Substitutions in a nanobody against an actinomycete winged helix-turn-helix protein

The surface this nanobody covered on its target, a winged helix-turn-helix domain-containing protein from Actinomycetes, combined a helix rich in arginine and lysine, a loop bearing two phenylalanines, and the threonine-rich start of another helix. All structures and binding outcomes here were computed predictions, not measurements.

Target sequence: MATTDSDDANVSRAGDGVQHEVFVLDATSGPLVFHRAAAQLTRGDREIHLTITEYRLLSALVENAGRVLSRTALLEHVWERGFFGDERIVDVHIRRLRKKLELDPSEPRTLVTVRGLGYRLDVR

Starting nanobody: QVQLQESGGGLVQAGGSLRLSCAVSGITDDDIIYYWYRQAPGKQRELVAIIVDESIIAYADSAKGRFTISRDNTKNTVYLQMDNLKPEDTAVYYCNAEDEYPDYWGQGTQVTVSS

Numbering runs sequentially along each chain, not by an antibody scheme. All substitutions were in the binder, and each mutant was built on the best design so far and compared with it.

1. Asp99Ala removed a carboxylate in CDR3 that only grazed target Thr51 and Arg96. With it in place, the target was predicted to be engaged about as well as by the starting design, which was kept. Ala99 made a backbone hydrogen bond to target Arg96, while binder Glu98 lost its hydrogen bond to target Thr53 and sat near the like-charged target Glu54. The aspartate's charge apparently contributed little.

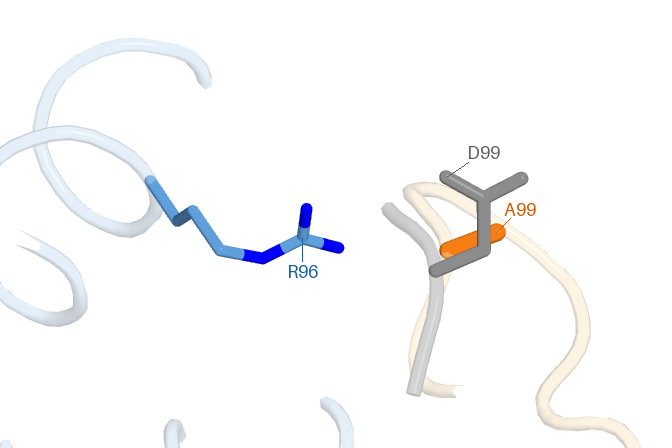
Asp99Ala beside target Arg96, with the old side chain gray, the new one orange and the target blue. Here and below, any dashes link polar atoms that lie close in one sampled model; some don't hold up in repeat predictions, and the text doesn't count them.

2. Asp31Glu, Ile57Lys and Asp99Thr came together. Asp31 in CDR1 had formed salt bridges with target Arg95 and Lys99, Ile57 in CDR2 had paired backbone to backbone with target Asp86, and Asp99 had made little contact. For predicted binding, the combination was beneficial, and it became the best design so far. Glu31 and Lys57 preserved the old interactions, and Glu31 and Thr99 each added a backbone hydrogen bond to target Arg96. Those bonds may have helped, but no single substitution could be credited.

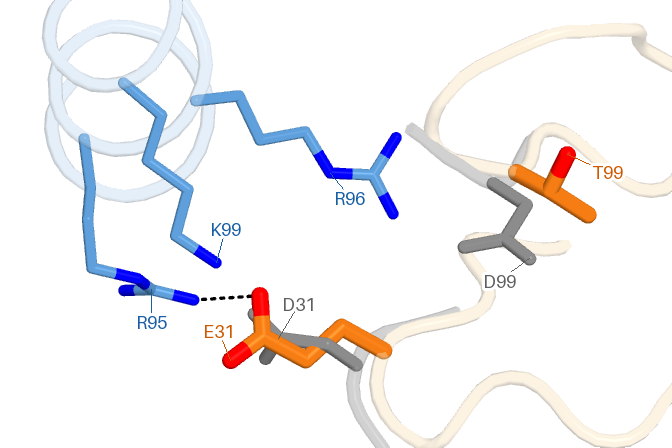
Asp31Glu and Asp99Thr with target Arg95, Arg96 and Lys99.

3. Ala58Trp and Glu100Asn replaced a CDR2 alanine resting on target Phe83 and a CDR3 glutamate with a backbone hydrogen bond to target Lys100. Carrying both, the nanobody was predicted to be a weaker binder, and the pair was dropped. Trp58 lay against target Phe83 and Phe84, but binder Leu47 and Ala60 lost contact with Phe83, and Asn100 lost the hydrogen bond. The bulky indole may have crowded its neighbours off the loop, though the asparagine could have shared the blame.

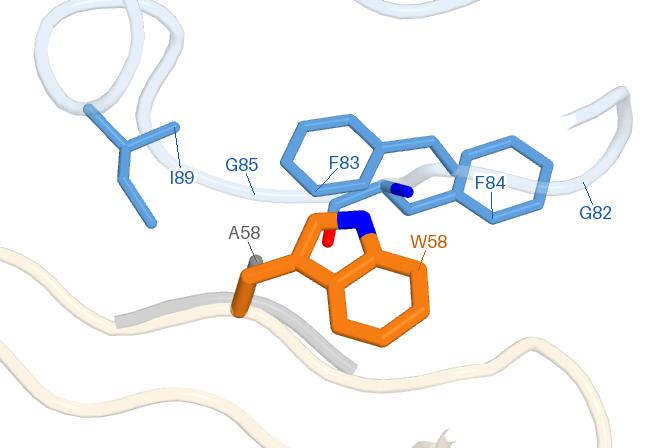
Ala58Trp beside target Phe83, Phe84, Gly85 and Ile89.

4. Tyr101Glu and Pro102Asp put two acids into CDR3, where Tyr101 had a backbone hydrogen bond to target His49 and Pro102 had no lasting contact. The change increased the binder's predicted affinity and was carried forward. Glu101 kept the backbone bond, while Asp102 leaned on the same histidine and hydrogen-bonded to it. Binder Tyr35 also gained a hydrogen bond to target Thr53, and binder Leu47 met target Trp79. A carboxylate is a good partner for histidine, and removing proline may also have freed the loop to settle.

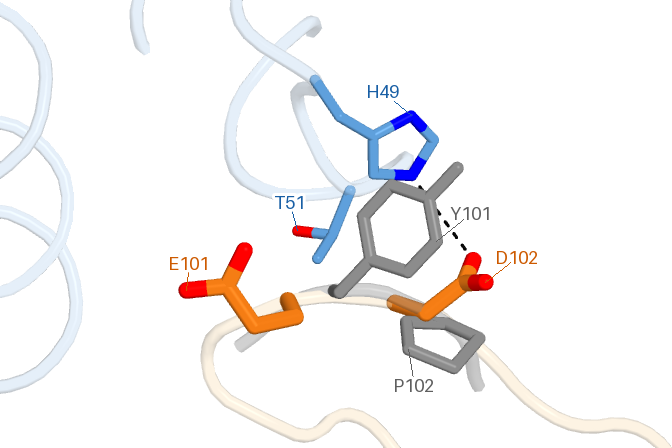
Tyr101Glu and Pro102Asp with target His49 and Thr51.

5. Ala58Gly removed the CDR2 methyl group that sat against target Phe83 and Gly85. When it was introduced, modelled binding improved, and this mutant became the best design so far. Gly58 only brushed the target loop; binder Asp61 regained contact with target Phe84, while binder Ala60 left target Phe83. Since neighbouring binder residues 57 and 59 paired with this loop through the backbone, having no side chain between them plausibly allowed a more comfortable fit.

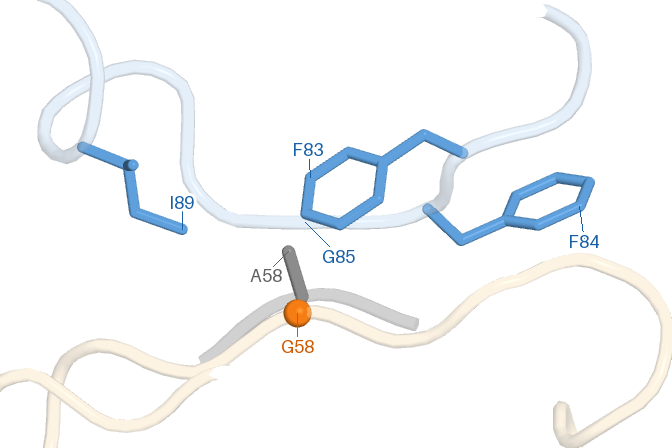
Ala58Gly beside target Phe83, Phe84, Gly85 and Ile89.

6. Val52Ile lengthened a CDR2 side chain that had scarcely reached target Ile89 and Val92. With isoleucine there, the target was predicted to be engaged about as well as before, so valine stayed. Ile52 did pack against both residues, but this extra hydrophobic contact seemed to add little.

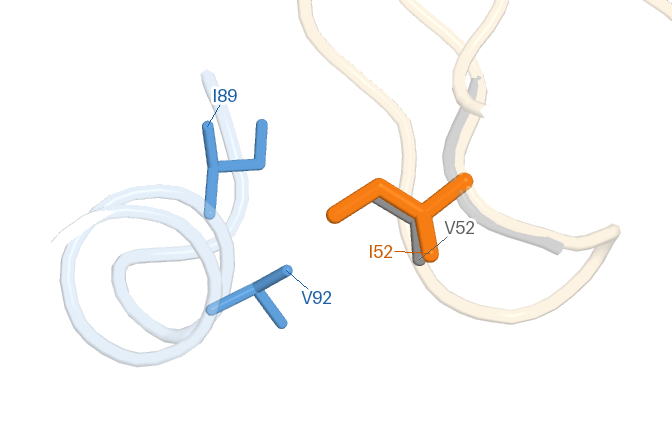
Val52Ile with target Ile89 and Val92.

7. Thr28Asp added a charge at a CDR1 position with no steady target contact. For predicted binding it was neutral, and it was not kept. Asp28 found no partner either, presumably lying too far from the target's basic helix to benefit.

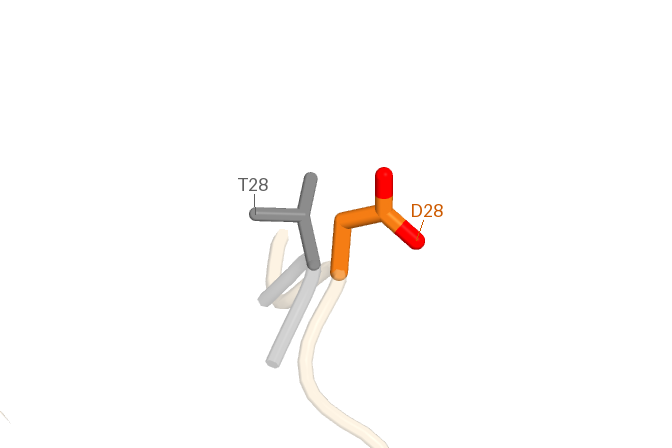
Thr28Asp, with no target residue close enough to be drawn.

8. Ile33Leu and Thr99Ile altered two residues that met target Arg96, Ile33 in CDR1 by packing and Thr99 through a backbone hydrogen bond. Carrying them, the nanobody was expected to bind more weakly, and both were discarded. Leu33 packed on target Val92 instead, and Ile99 lost the hydrogen bond. Binder Glu98 gained a salt bridge to the arginine, which apparently did not make up for the losses around it.

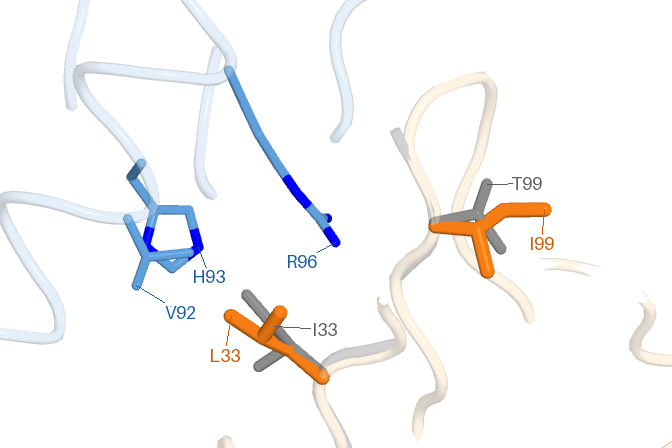
Ile33Leu and Thr99Ile with target Val92, His93 and Arg96.

9. Ile33His was paired with Glu98Asn. Ile33 had rested on target Arg96, while Glu98 in CDR3 had hydrogen-bonded to target Thr51 and His93 and, through the backbone, to Arg96, despite lying near target Glu54. The pair decreased predicted affinity and was set aside. His33 packed against target Val92 and Arg96, and Asn98 bonded only to Arg96. The shorter amide probably could not bridge the threonine and histidine, although the contribution of His33 was not isolated.

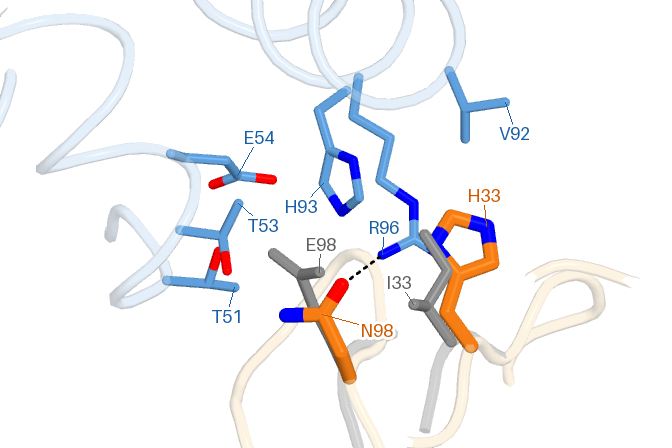
Ile33His and Glu98Asn with target Thr51, Val92, His93 and Arg96.

10. Gly58Phe placed an aromatic ring where glycine had lightly touched target Phe83, Phe84, Gly85 and Ile89. When it was introduced, predicted binding weakened, and glycine was retained. Phe58 packed against all of these and target Leu75, and binder Ala60 returned to target Phe83, but binder Ile50 lost its hold there. As with tryptophan, a large ring seemed to gain its contacts at a neighbour's expense.

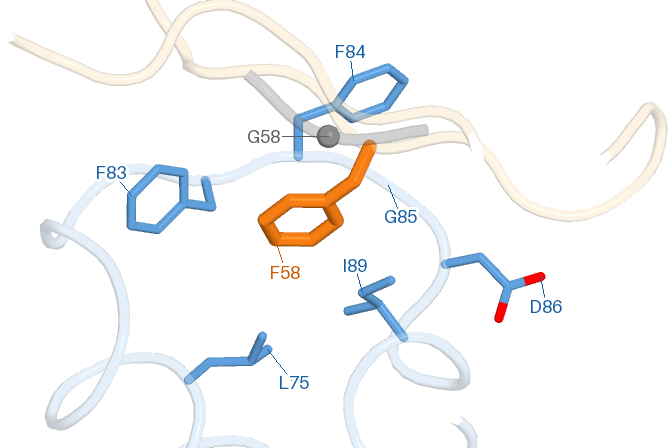
Gly58Phe among target Leu75, Phe83, Phe84, Gly85 and Ile89.

11. Glu100Gln neutralized a CDR3 residue that by then had a salt bridge with target Lys99 and a backbone hydrogen bond to target Lys100. With it in place, modelled engagement matched the best design so far, which stood. Gln100 kept the backbone bond and hydrogen-bonded to the target's Lys99, suggesting that a polar side chain of this length sufficed without the charge.

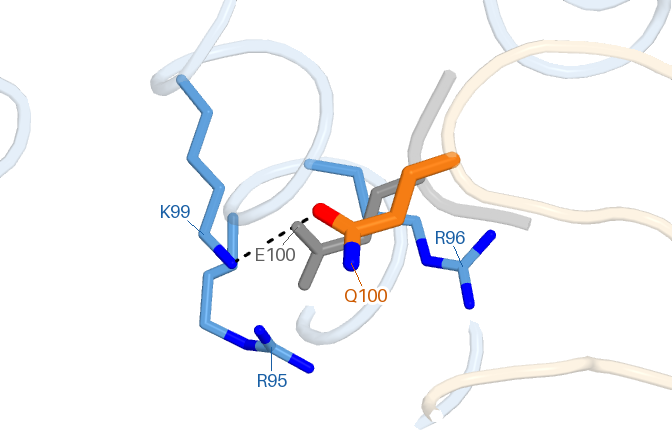
Glu100Gln with target Arg95, Arg96 and Lys99.

12. Ile56Trp, Glu98Asn and Thr99Gln were combined. Ile56 in CDR2 had nestled against target Asp86, Arg88 and Ile89, Glu98 had linked target Thr51 and His93, and both Glu98 and Thr99 had backbone hydrogen bonds to target Arg96. For predicted binding, the set was severely detrimental, and it was rejected. No reliable pose emerged, so new contacts could not be assigned. Disturbing CDR2 and CDR3 at once may have loosened two anchors together.

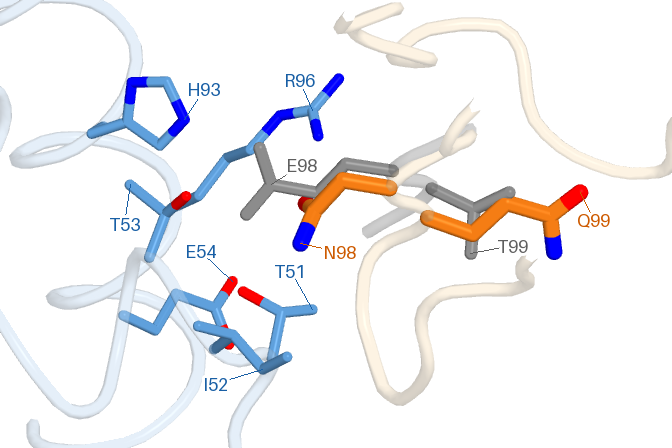
Glu98Asn and Thr99Gln, laid onto the earlier design's pose, with target Thr51, His93 and Arg96.

13. Ile32Phe and Asp102Ser replaced a CDR1 residue that skimmed target Arg96 and the aspartate bonded to target His49. Carrying both, the nanobody was predicted to be a weaker binder, and neither was kept. Phe32 gained nothing, and Ser102 lost the histidine bond. Binder Glu31 lost its salt bridge to target Arg95 and binder Thr99 its bond to target Arg96, though binder Glu98 gained a salt bridge there. Either substitution could have been responsible.

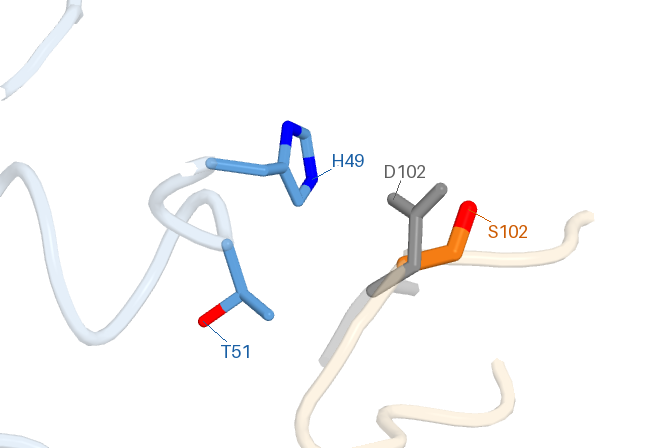
Asp102Ser with target His49 and Thr51.

14. Glu101Ser and Asp102Gly removed adjacent CDR3 acids, the first by now only loosely near target His49, Thr51 and Lys100, the second bonded to His49. The change left predicted affinity essentially unaltered and was not adopted. Both new residues made only glancing contact, and binder Thr99 lost its backbone bond to target Arg96. The histidine bond therefore appeared dispensable, perhaps because a more flexible loop compensated.

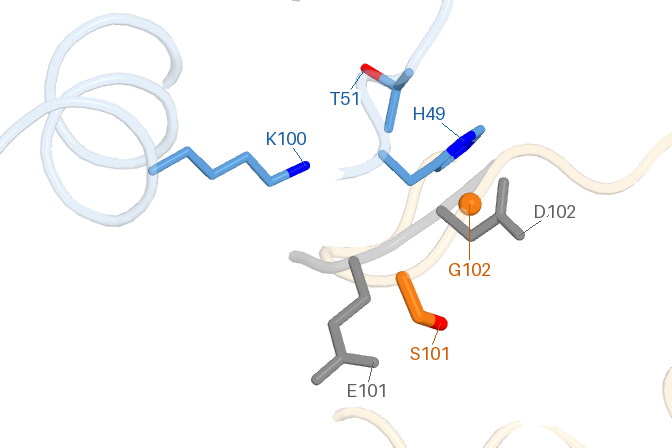
Glu101Ser and Asp102Gly with target His49, Thr51 and Lys100.

15. Asp102Pro restored the original proline in place of the aspartate that packed against and hydrogen-bonded to target His49. When it was introduced, computed binding weakened, so aspartate stayed. Pro102 hardly reached the histidine. Because glycine had been tolerated alongside Ser101, proline's rigid backbone may have mattered as much as the missing bond.

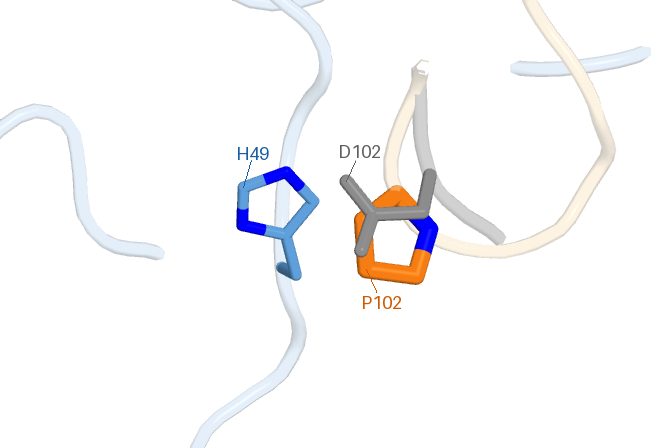
Asp102Pro beside target His49, with the old binder laid onto the new pose.

16. Glu98Asn, this time alone, replaced the glutamate that bridged target Thr51 and His93. With it in place, the target was predicted to be engaged less well, and glutamate was retained. Asn98 bonded only to target Arg96, and binder Leu47 slipped off target Trp79. The glutamate's reach and hydrogen bonds apparently outweighed any repulsion from target Glu54, and their loss probably contributed in mutants 9 and 12.

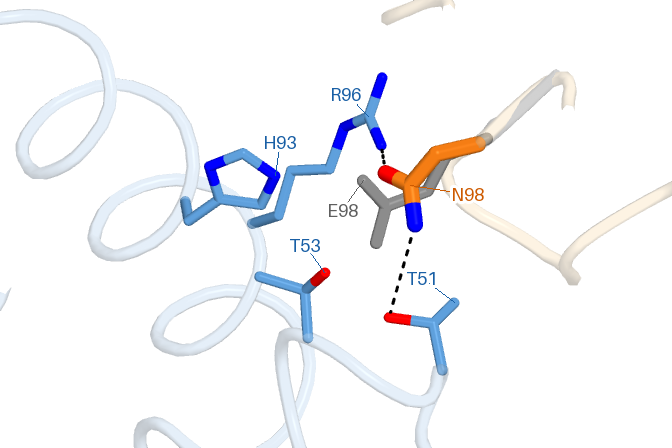
Glu98Asn with target Thr51, Thr53, His93 and Arg96, the old binder laid onto the new pose.

17. Asp29Phe exchanged an acid for an aromatic residue at a CDR1 position with no persistent target contact. For predicted binding it was beneficial, and this mutant became the best design so far. Phe29 made no steady contact either, and binder Glu31 even lost its salt bridge to target Arg95. The contacts did not explain the gain; an effect on the shape of CDR1 was one possibility.

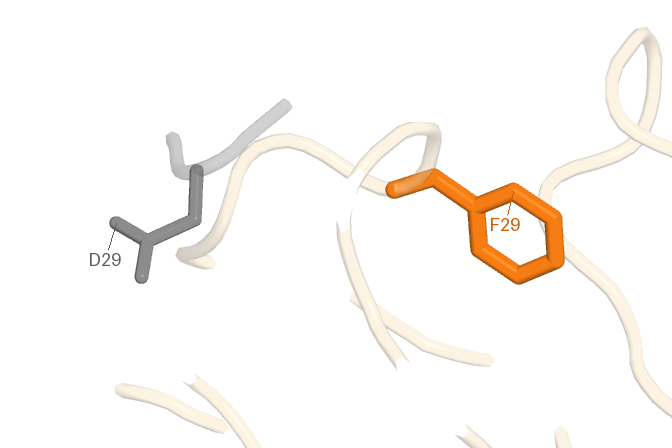
Asp29Phe, with the old binder laid onto the new pose and no target residue close enough to be drawn.

18. Glu31Asp restored the starting residue in place of a glutamate whose remaining contact was a backbone hydrogen bond to target Arg96. Carrying it, the nanobody was predicted to bind no differently, so glutamate stayed. Asp31 made the same bond, which presumably did not depend on side-chain length.

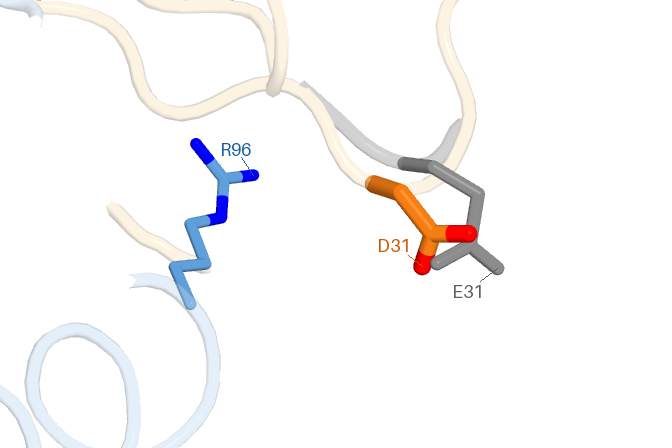
Glu31Asp beside target Arg96.

The best design overall was mutant 17, carrying Asp29Phe, Asp31Glu, Ile57Lys, Ala58Gly, Asp99Thr, Tyr101Glu and Pro102Asp. It was predicted to bind far better than the starting nanobody, with a confidently modelled interface.

Final sequence: QVQLQESGGGLVQAGGSLRLSCAVSGITFDEIIYYWYRQAPGKQRELVAIIVDESIKGYADSAKGRFTISRDNTKNTVYLQMDNLKPEDTAVYYCNAETEEDDYWGQGTQVTVSS

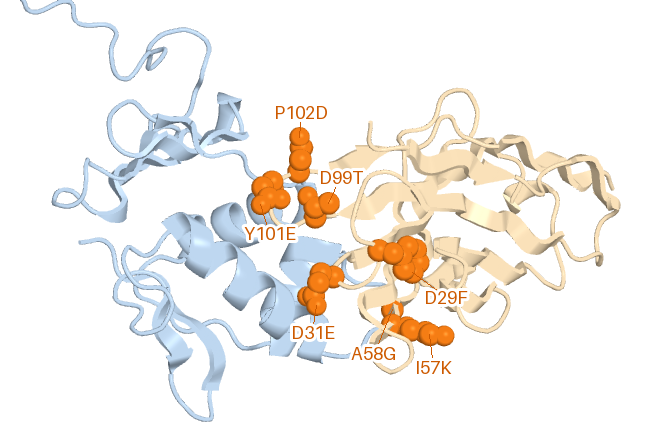
The final complex, with the target pale blue, the binder pale orange and the side chains that differ from the start as orange spheres.

On the target's phenylalanine loop, the predictions favored a close backbone fit: binder Lys57 and Tyr59 paired with target Asp86 and Phe84, with glycine between them. Binder Leu47, Ile50 and Ile56 supplied aliphatic packing across target Trp79, Phe83 and Ile89, although none was varied alone.

Along the helices, they favored glutamate at binder position 98 to bridge target Thr51 and His93, with binder Tyr35 also bonding to His93 and binder Ile33 resting on target Arg96. Binder position 100 accepted glutamate or glutamine facing target Lys99, and position 31 accepted either acid. Binder position 102 did well with aspartate against target His49, though glycine served when paired with Ser101. Phenylalanine was preferred over aspartate at binder position 29, for no visible reason.

The choices they disfavored in the binder were a large ring at 58, asparagine at 98 and proline at 102. Both replacements of Ile33 also fared worse, but only in combinations. Extra contacts alone were a poor guide to predicted binding, especially when they displaced existing packing on target Phe83.